Interviewer: How does the starting design, an 84-residue minibinder, sit on its target, a DUF3775 domain-containing protein from Azospirillum sp. B21?

Target: MKWLATMKFVTREKVEKLIALGEVHASGTLKAWQGKFPGSVANLNDGTDLKTVEEIGKVPSWYDLLEAVAMLKPPAQSELHALLCLGIGWSQTWADAMARVQRQENQLSTMELAGFSSFGQRLKAGLAKFDEETAARA

Binder: STDEEKRARYAEATRRKDRLERTYKQIAARVKELQALGDKSPEVLREIARLKKQGYFLLPRMLQLLLTIRGMEFEFKLDAAANQ

Here is the predicted structure of the unmutated complex.
Amino acid sequence: MKWLATMKFVTREKVEKLIALGEVHASGTLKAWQGKFPGSVANLNDGTDLKTVEEIGKVPSWYDLLEAVAMLKPPAQSELHALLCLGIGWSQTWADAMARVQRQENQLSTMELAGFSSFGQRLKAGLAKFDEETAARA
Amino acid sequence: STDEEKRARYAEATRRKDRLERTYKQIAARVKELQALGDKSPEVLREIARLKKQGYFLLPRMLQLLLTIRGMEFEFKLDAAANQ
Repeated sequence: MKWLATMKFVTREKVEKLIALGEVHASGTLKAWQGKFPGSVANLNDGTDLKTVEEIGKVPSWYDLLEAVAMLKPPAQSELHALLCLGIGWSQTWADAMARVQRQENQLSTMELAGFSSFGQRLKAGLAKFDEETAARA
Repeated sequence: STDEEKRARYAEATRRKDRLERTYKQIAARVKELQALGDKSPEVLREIARLKKQGYFLLPRMLQLLLTIRGMEFEFKLDAAANQ
């Protein structure tokens, strides 16, 4: 049904921007990590490795992603969450994903939503599944 | 999520990070002791290498907890600003 496979509150443009922000964050964090820990071996100097982790944790792209998710109003955040559920494979249809995310026990804060593992990758996969479902029902 | 649930998750993430830091410091102290030995057998050198890998294993987990903690702090700042 067209009604059930429609994003009403989040635009495709915003979803694509969020995908890009998620990919920039993942890439930036990995690059910062590899620059500080080449060879995957801890230095073990007291305070130095821990200070390095704290410095890596100041990655500006994390806050860019957080702010972008926070600017979405609650209904748009629910649709973003549903796309993530599709991308992960927790839900197989848009209707099931939306029903899942609208249950009170499944609601996520902005940080929890932005903090999905592989956020950009999973959101991209979810958008692709949404598009496949929409095309199949046309 | 309620404010109480958010605060509980923040406290838990902070406690987990503190435990990992304590474990990391214990590993660092062991390496410092071994590095202070004058003549190092091949066995001592292997143990230092093993401990450095063990210590490295903890650091990505600490980073993930730190990003979670800072994300929660960001949300708390947004909530405070909304009450202005």

Designer: The binder's first helix rests against target Leu44 and Leu50, while its second runs across target Trp33, Val53 and Trp62 to Met111. All structures and binding changes here come from computational prediction, not measurement.

Interviewer: In the second helix, Phe74 touches target Leu66 and Glu67, and Glu75 hydrogen-bonds to target Ser109, Thr110 and Met111. Do p.Phe74Tyr and p.Glu75Met leave affinity intact?

Designer: Yes, predicted affinity is intact, and the parent sequence, the best so far, stays. Tyr74 shifts to target Tyr63, and Met75 trades hydrogen bonds for packing, which may compensate.

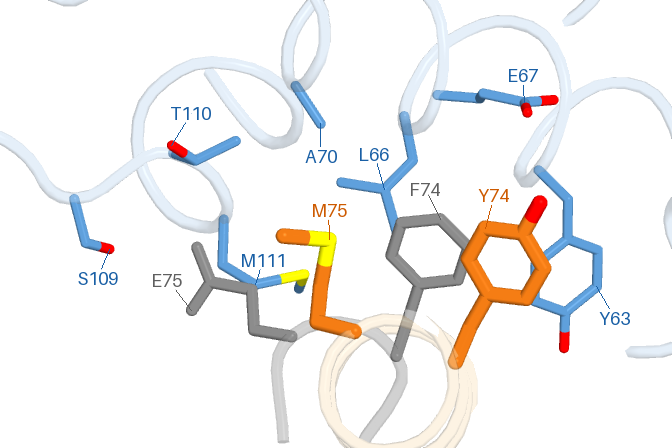
Substitutions p.Phe74Tyr and p.Glu75Met, old side chains gray and new orange, near target Tyr63, Ser109 and Met111 in blue. Only one of the repeated predictions is pictured each time, with dashes for its possible hydrogen bonds; the text follows the consensus of the predictions, so the two can differ.

Interviewer: Binder Leu59 nestles against target Trp33, Phe37 and Val53, and binder Leu66 against target Val53 and Glu54. What would you expect from p.Leu59Met with p.Leu66Ala?

Designer: Expect much weaker binding. No reliable pose emerges, but alanine probably removes hydrophobic packing, and methionine may fit less snugly.

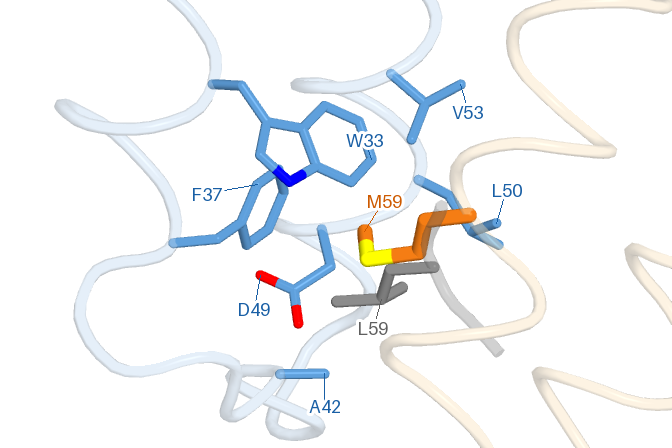
Substitution p.Leu59Met beside target Trp33, Phe37 and Val53.

Interviewer: Binder Leu67 touches target Gly57 and Trp62. Would p.Leu67Phe, with p.Glu75Asp beside target Ser109, loosen the hold?

Designer: No, the modelled hold tightens, and this variant becomes the parent sequence. Phe67 additionally reaches target His25, Thr29 and Val59, while Asp75 keeps hydrogen bonds to target Ser109 and Met111. The ring plausibly fills its pocket better, though either substitution could contribute.

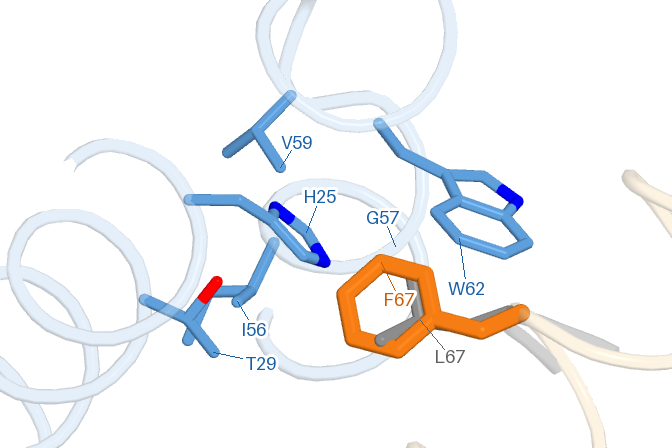
Substitution p.Leu67Phe among target His25, Thr29, Val59 and Trp62.

Interviewer: Binder Arg70 now forms a salt bridge with target Glu54, and Phe74 touches target Leu66, Glu67, Ala70 and Thr110. Does affinity survive p.Arg70Leu with p.Phe74Leu?

Designer: No, predicted affinity drops sharply. Leu70 only grazes the surface, and Leu74 retains just target Leu66. Losing both the charge pair and the ring's broad coverage is the likely cause.

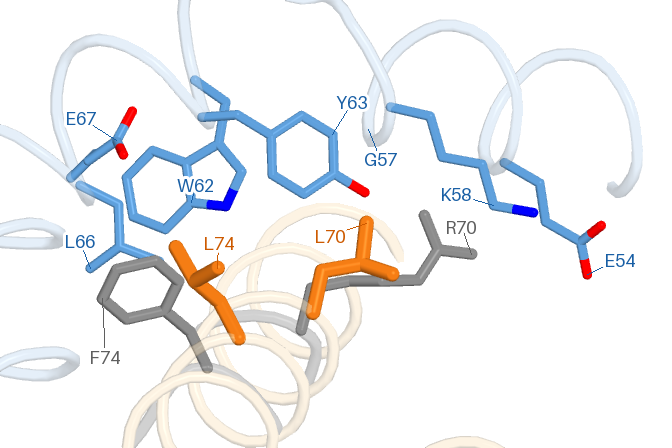
Substitutions p.Arg70Leu and p.Phe74Leu near target Glu54, Tyr63 and Leu66.

Interviewer: What about p.Arg70Pro at that salt bridge, with p.Asp75Glu at the hydrogen bond to target Ser109?

Designer: Expect far weaker binding. The variant cannot be placed confidently. Proline probably disrupts the helix as well as removing the charge, whereas the starting design accommodates Glu75.

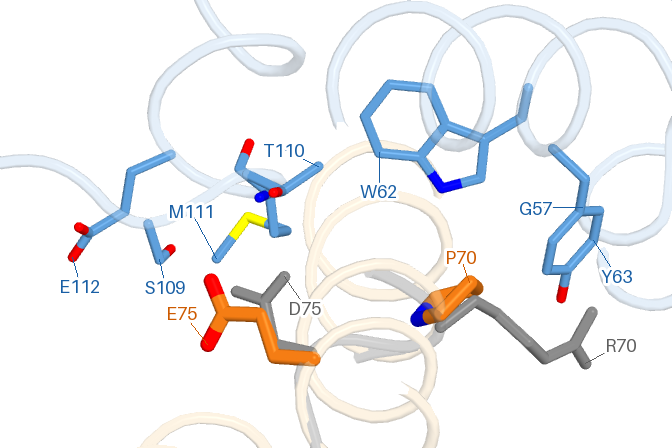
Substitutions p.Arg70Pro and p.Asp75Glu, overlaid on the parent pose near target Tyr63 and Ser109.

Interviewer: Binder Gly71 lightly brushes target Trp62, Leu66 and Met111. Would p.Gly71Ala loosen the hold, with p.Phe74Glu replacing the ring against target Glu67?

Designer: Yes, the predicted hold loosens greatly. The pose is uncertain, but Glu74 may repel target Glu67, and alanine may crowd a close approach.

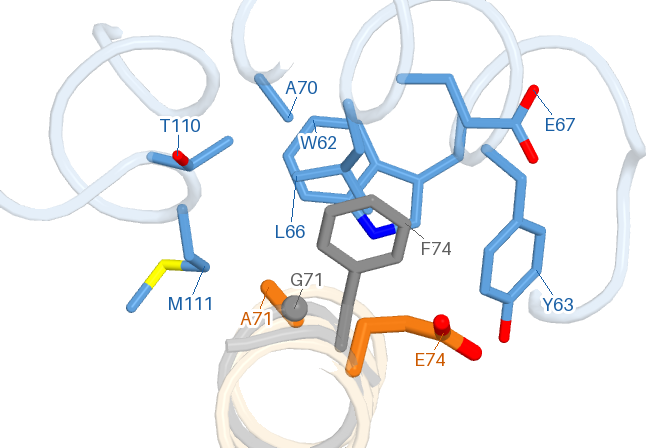
Substitutions p.Gly71Ala and p.Phe74Glu, overlaid on the parent pose near target Trp62, Leu66 and Glu67.

Interviewer: Ile27, in the first helix, skims target Leu44, and Gly55, in the second, skims target Ala42. Do p.Ile27Gln and p.Gly55Asp preserve affinity?

Designer: No, computed affinity falls steeply. There is no dependable pose to explain it, though polar groups may be costly beside these nonpolar residues.

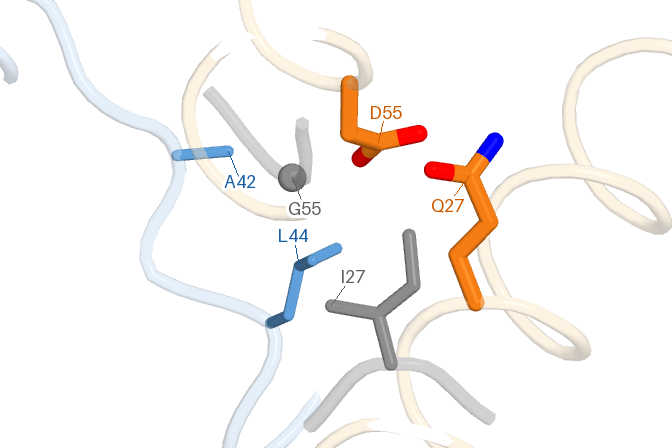
Substitutions p.Ile27Gln and p.Gly55Asp near target Ala42 and Leu44.

Interviewer: Binder Arg9 pairs with target Glu112, and Pro60 leans on target Trp33. What should p.Arg9Tyr with p.Pro60Lys do?

Designer: Expect stronger binding, and both enter the parent sequence. Tyr9 has no stable contact, and Lys60 still touches target Trp33. Binder Lys52 and Lys53 gain hydrogen bonds to the backbone of target Ala42 and Ser40. Removing proline may let the helix settle against that loop.

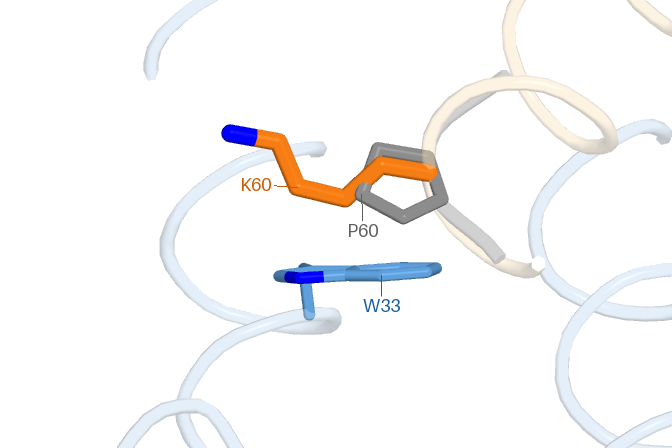
Substitution p.Pro60Lys beside target Trp33.

Interviewer: Neither Tyr9 nor Asp18 in the first helix steadily contacts the target. Would p.Tyr9Arg with p.Asp18Asn loosen the hold?

Designer: No, the modelled hold is about the same, and the parent sequence stays. The salt bridge to target Glu112 returns without evident benefit, suggesting that the previous gain comes from position 60.

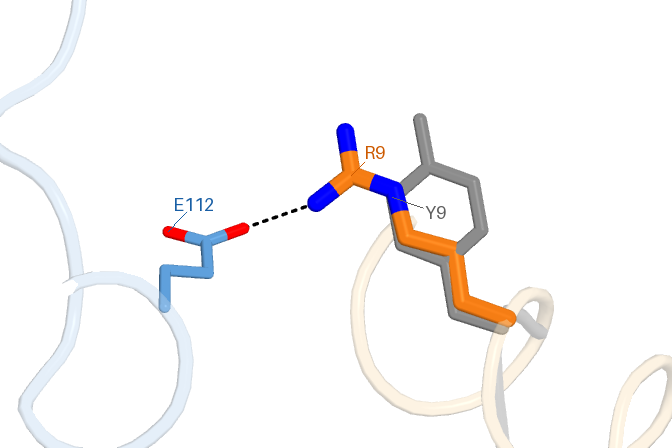
Substitution p.Tyr9Arg beside target Glu112.

Interviewer: Binder Lys52 lies against target Val41 and Leu44, while Thr68 hardly reaches target Met111. Do p.Lys52Glu and p.Thr68Asp leave affinity intact?

Designer: No, predicted affinity drops heavily. Both positions keep their contacts, and only binder Leu78's contact with target Thr110 goes, which explains little. Added negative charge may be unwelcome on a target face carrying several acids.

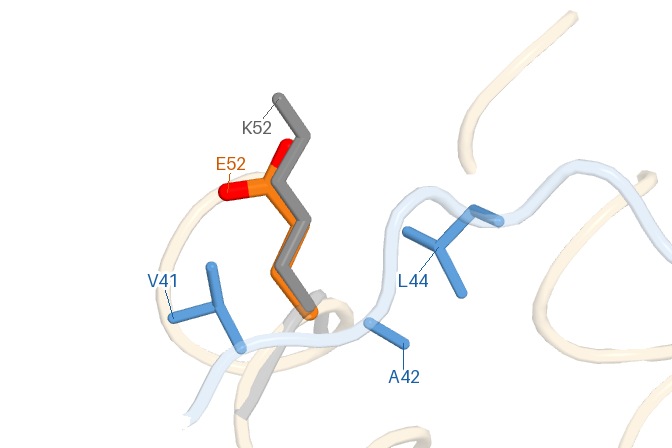
Substitution p.Lys52Glu beside target Val41, Ala42 and Leu44.

Interviewer: Binder Ser1 grazes target Asn106, and binder Gln35 has no lasting contact. What would you expect from p.Ser1Met with p.Gln35Asn?

Designer: Expect roughly unchanged binding, so neither is kept. Met1 meets target Glu112, but a contact from a presumably mobile chain end may add little.

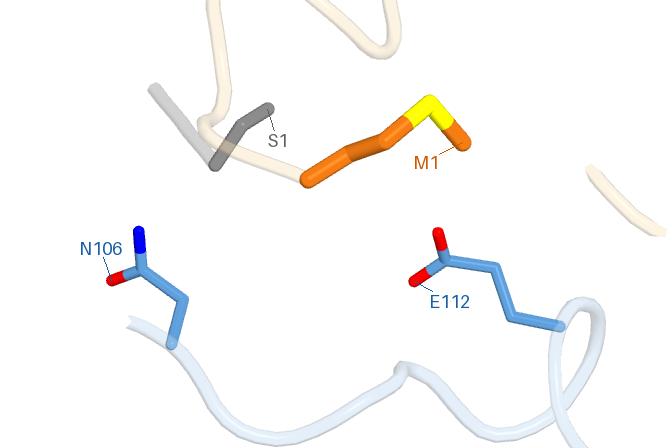
Substitution p.Ser1Met near target Asn106 and Glu112.

Interviewer: Binder Tyr24 touches target Leu44 and Leu50 and hydrogen-bonds to target Asp49. Would p.Tyr24Lys loosen the hold, with p.Phe74Trp enlarging the ring against target Leu66?

Designer: Yes, the computed hold loosens greatly. Lys24 loses target Asp49, Trp74 exchanges target Thr110 for Tyr63, and binder Asp75 loses its hydrogen bonds. Tryptophan's bulk may displace that neighbour, but either substitution could be responsible.

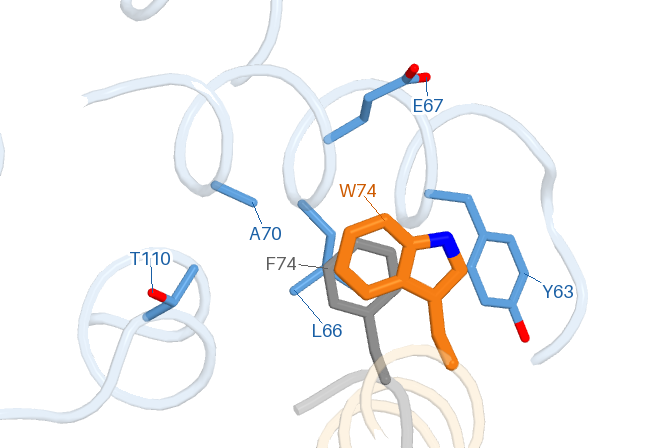
Substitution p.Phe74Trp among target Tyr63, Leu66, Glu67 and Thr110.

Interviewer: Binder Tyr56 hydrogen-bonds to target Trp33 and lies against target Phe37, Ser40 and Val41, while Met72 touches target Met111. Does affinity withstand p.Tyr56Arg with p.Met72Gln?

Designer: No, predicted affinity is far lower. Arg56 bonds to the backbone of target Phe37 and Gly39 instead of Trp33, binder Lys53 leaves target Ser40, and Gln72 scarcely reaches target Met111. The new bonds apparently cannot repay those losses.

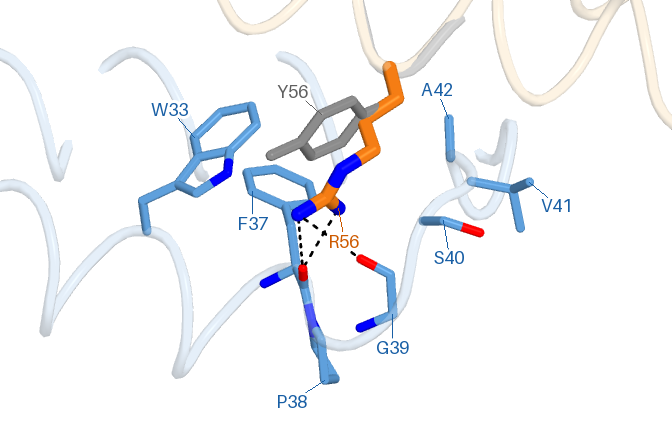
Substitution p.Tyr56Arg near target Trp33, Phe37 and Gly39.

Interviewer: Binder Leu78 rests on target Ala70 and Thr110. What would p.Leu78Met do alongside p.Tyr56Glu at the contact with target Trp33?

Designer: Expect weaker binding. Glu56 retains only target Ser40, Met78 just brushes target Ala70, and binder Lys52 and Lys53 lose their hydrogen bonds to the target loop. The tyrosine ring probably helps seat that loop.

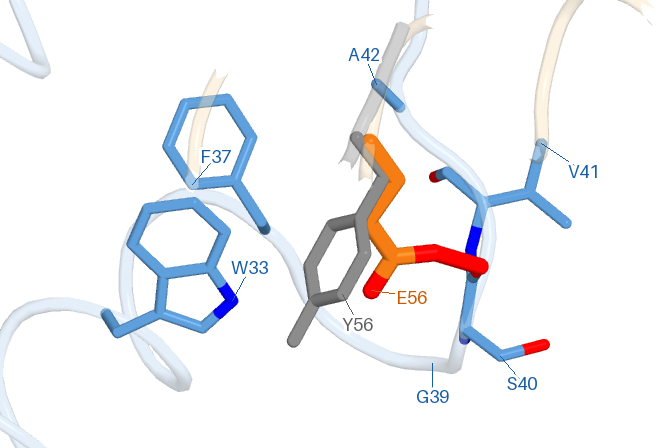
Substitution p.Tyr56Glu near target Trp33, Phe37 and Ser40.

Interviewer: Binder Phe67 sits by target His25 and Trp62, and Phe74 by target Leu66 and Ala70. Would p.Phe67Ser with p.Phe74Gln loosen the hold?

Designer: Yes, the predicted hold is much looser. No convincing pose remains, probably because smaller polar side chains leave both patches uncovered.

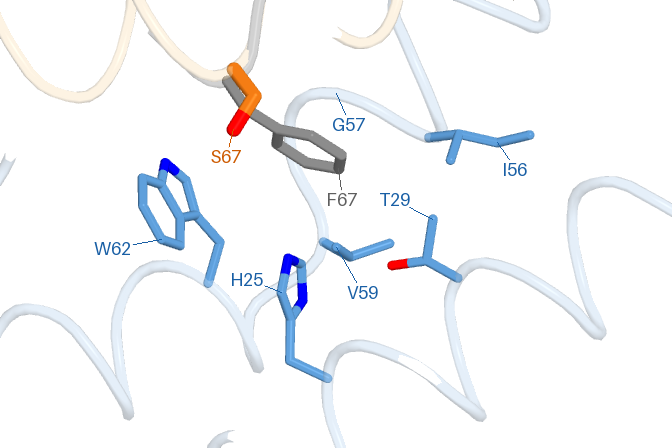
Substitution p.Phe67Ser, overlaid on the parent pose near target His25, Val59 and Trp62.

Interviewer: Binder Lys17 forms a salt bridge with target Glu54, and Lys53 bonds to the backbone of target Ser40. Do p.Lys17Arg and p.Lys53Leu preserve affinity?

Designer: No, modelled affinity drops sharply. The placement is unreliable, so the cause is unclear. Leucine's side chain cannot donate that hydrogen bond, and arginine, though still positive, may fit differently.

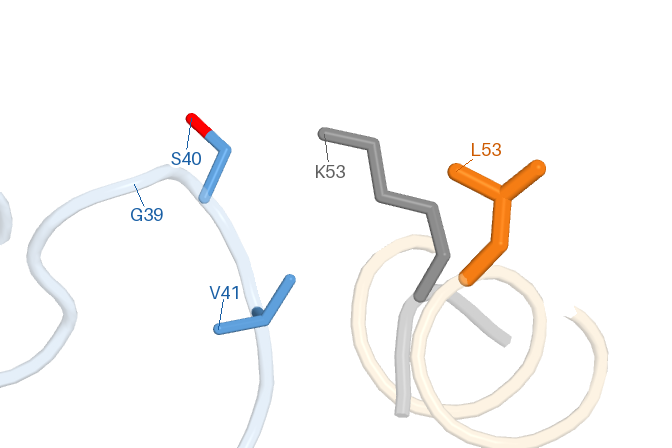
Substitution p.Lys53Leu, overlaid on the parent pose near target Gly39, Ser40 and Val41.

Interviewer: Which design comes out best?

Designer: The one carrying p.Arg9Tyr, p.Pro60Lys, p.Leu67Phe and p.Glu75Asp, predicted to bind far better than the start: STDEEKRAYYAEATRRKDRLERTYKQIAARVKELQALGDKSPEVLREIARLKKQGYFLLKRMLQLLFTIRGMEFDFKLDAAANQ

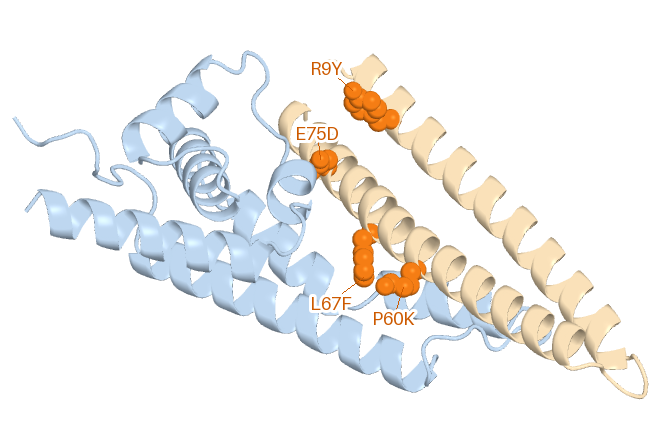
The final complex, target pale blue and binder pale orange, with side chains that differ from the start as orange spheres.

Interviewer: What does this target want from a binder?

Designer: The predictions favor a hydrophobic stripe along the second helix: binder Leu59, Leu63 and Leu66 around target Val53, Phe67 beside target Trp62, and Phe74 against target Leu66 and Ala70. Binder Tyr24 and Tyr56 combine ring packing with hydrogen bonds to target Asp49 and Trp33.

Around that core, they favor positive residues at binder positions 17 and 70 facing target Glu54, lysines at 52 and 53 along the target's Ser40 loop, and aspartate at 75 near target Ser109.

They disfavor proline at binder positions 60 and 70, shrinking the hydrophobic anchors, replacing the aromatic rings with polar groups, and adding acids along the interface. Because the substitutions come in pairs, each single-position preference remains an inference.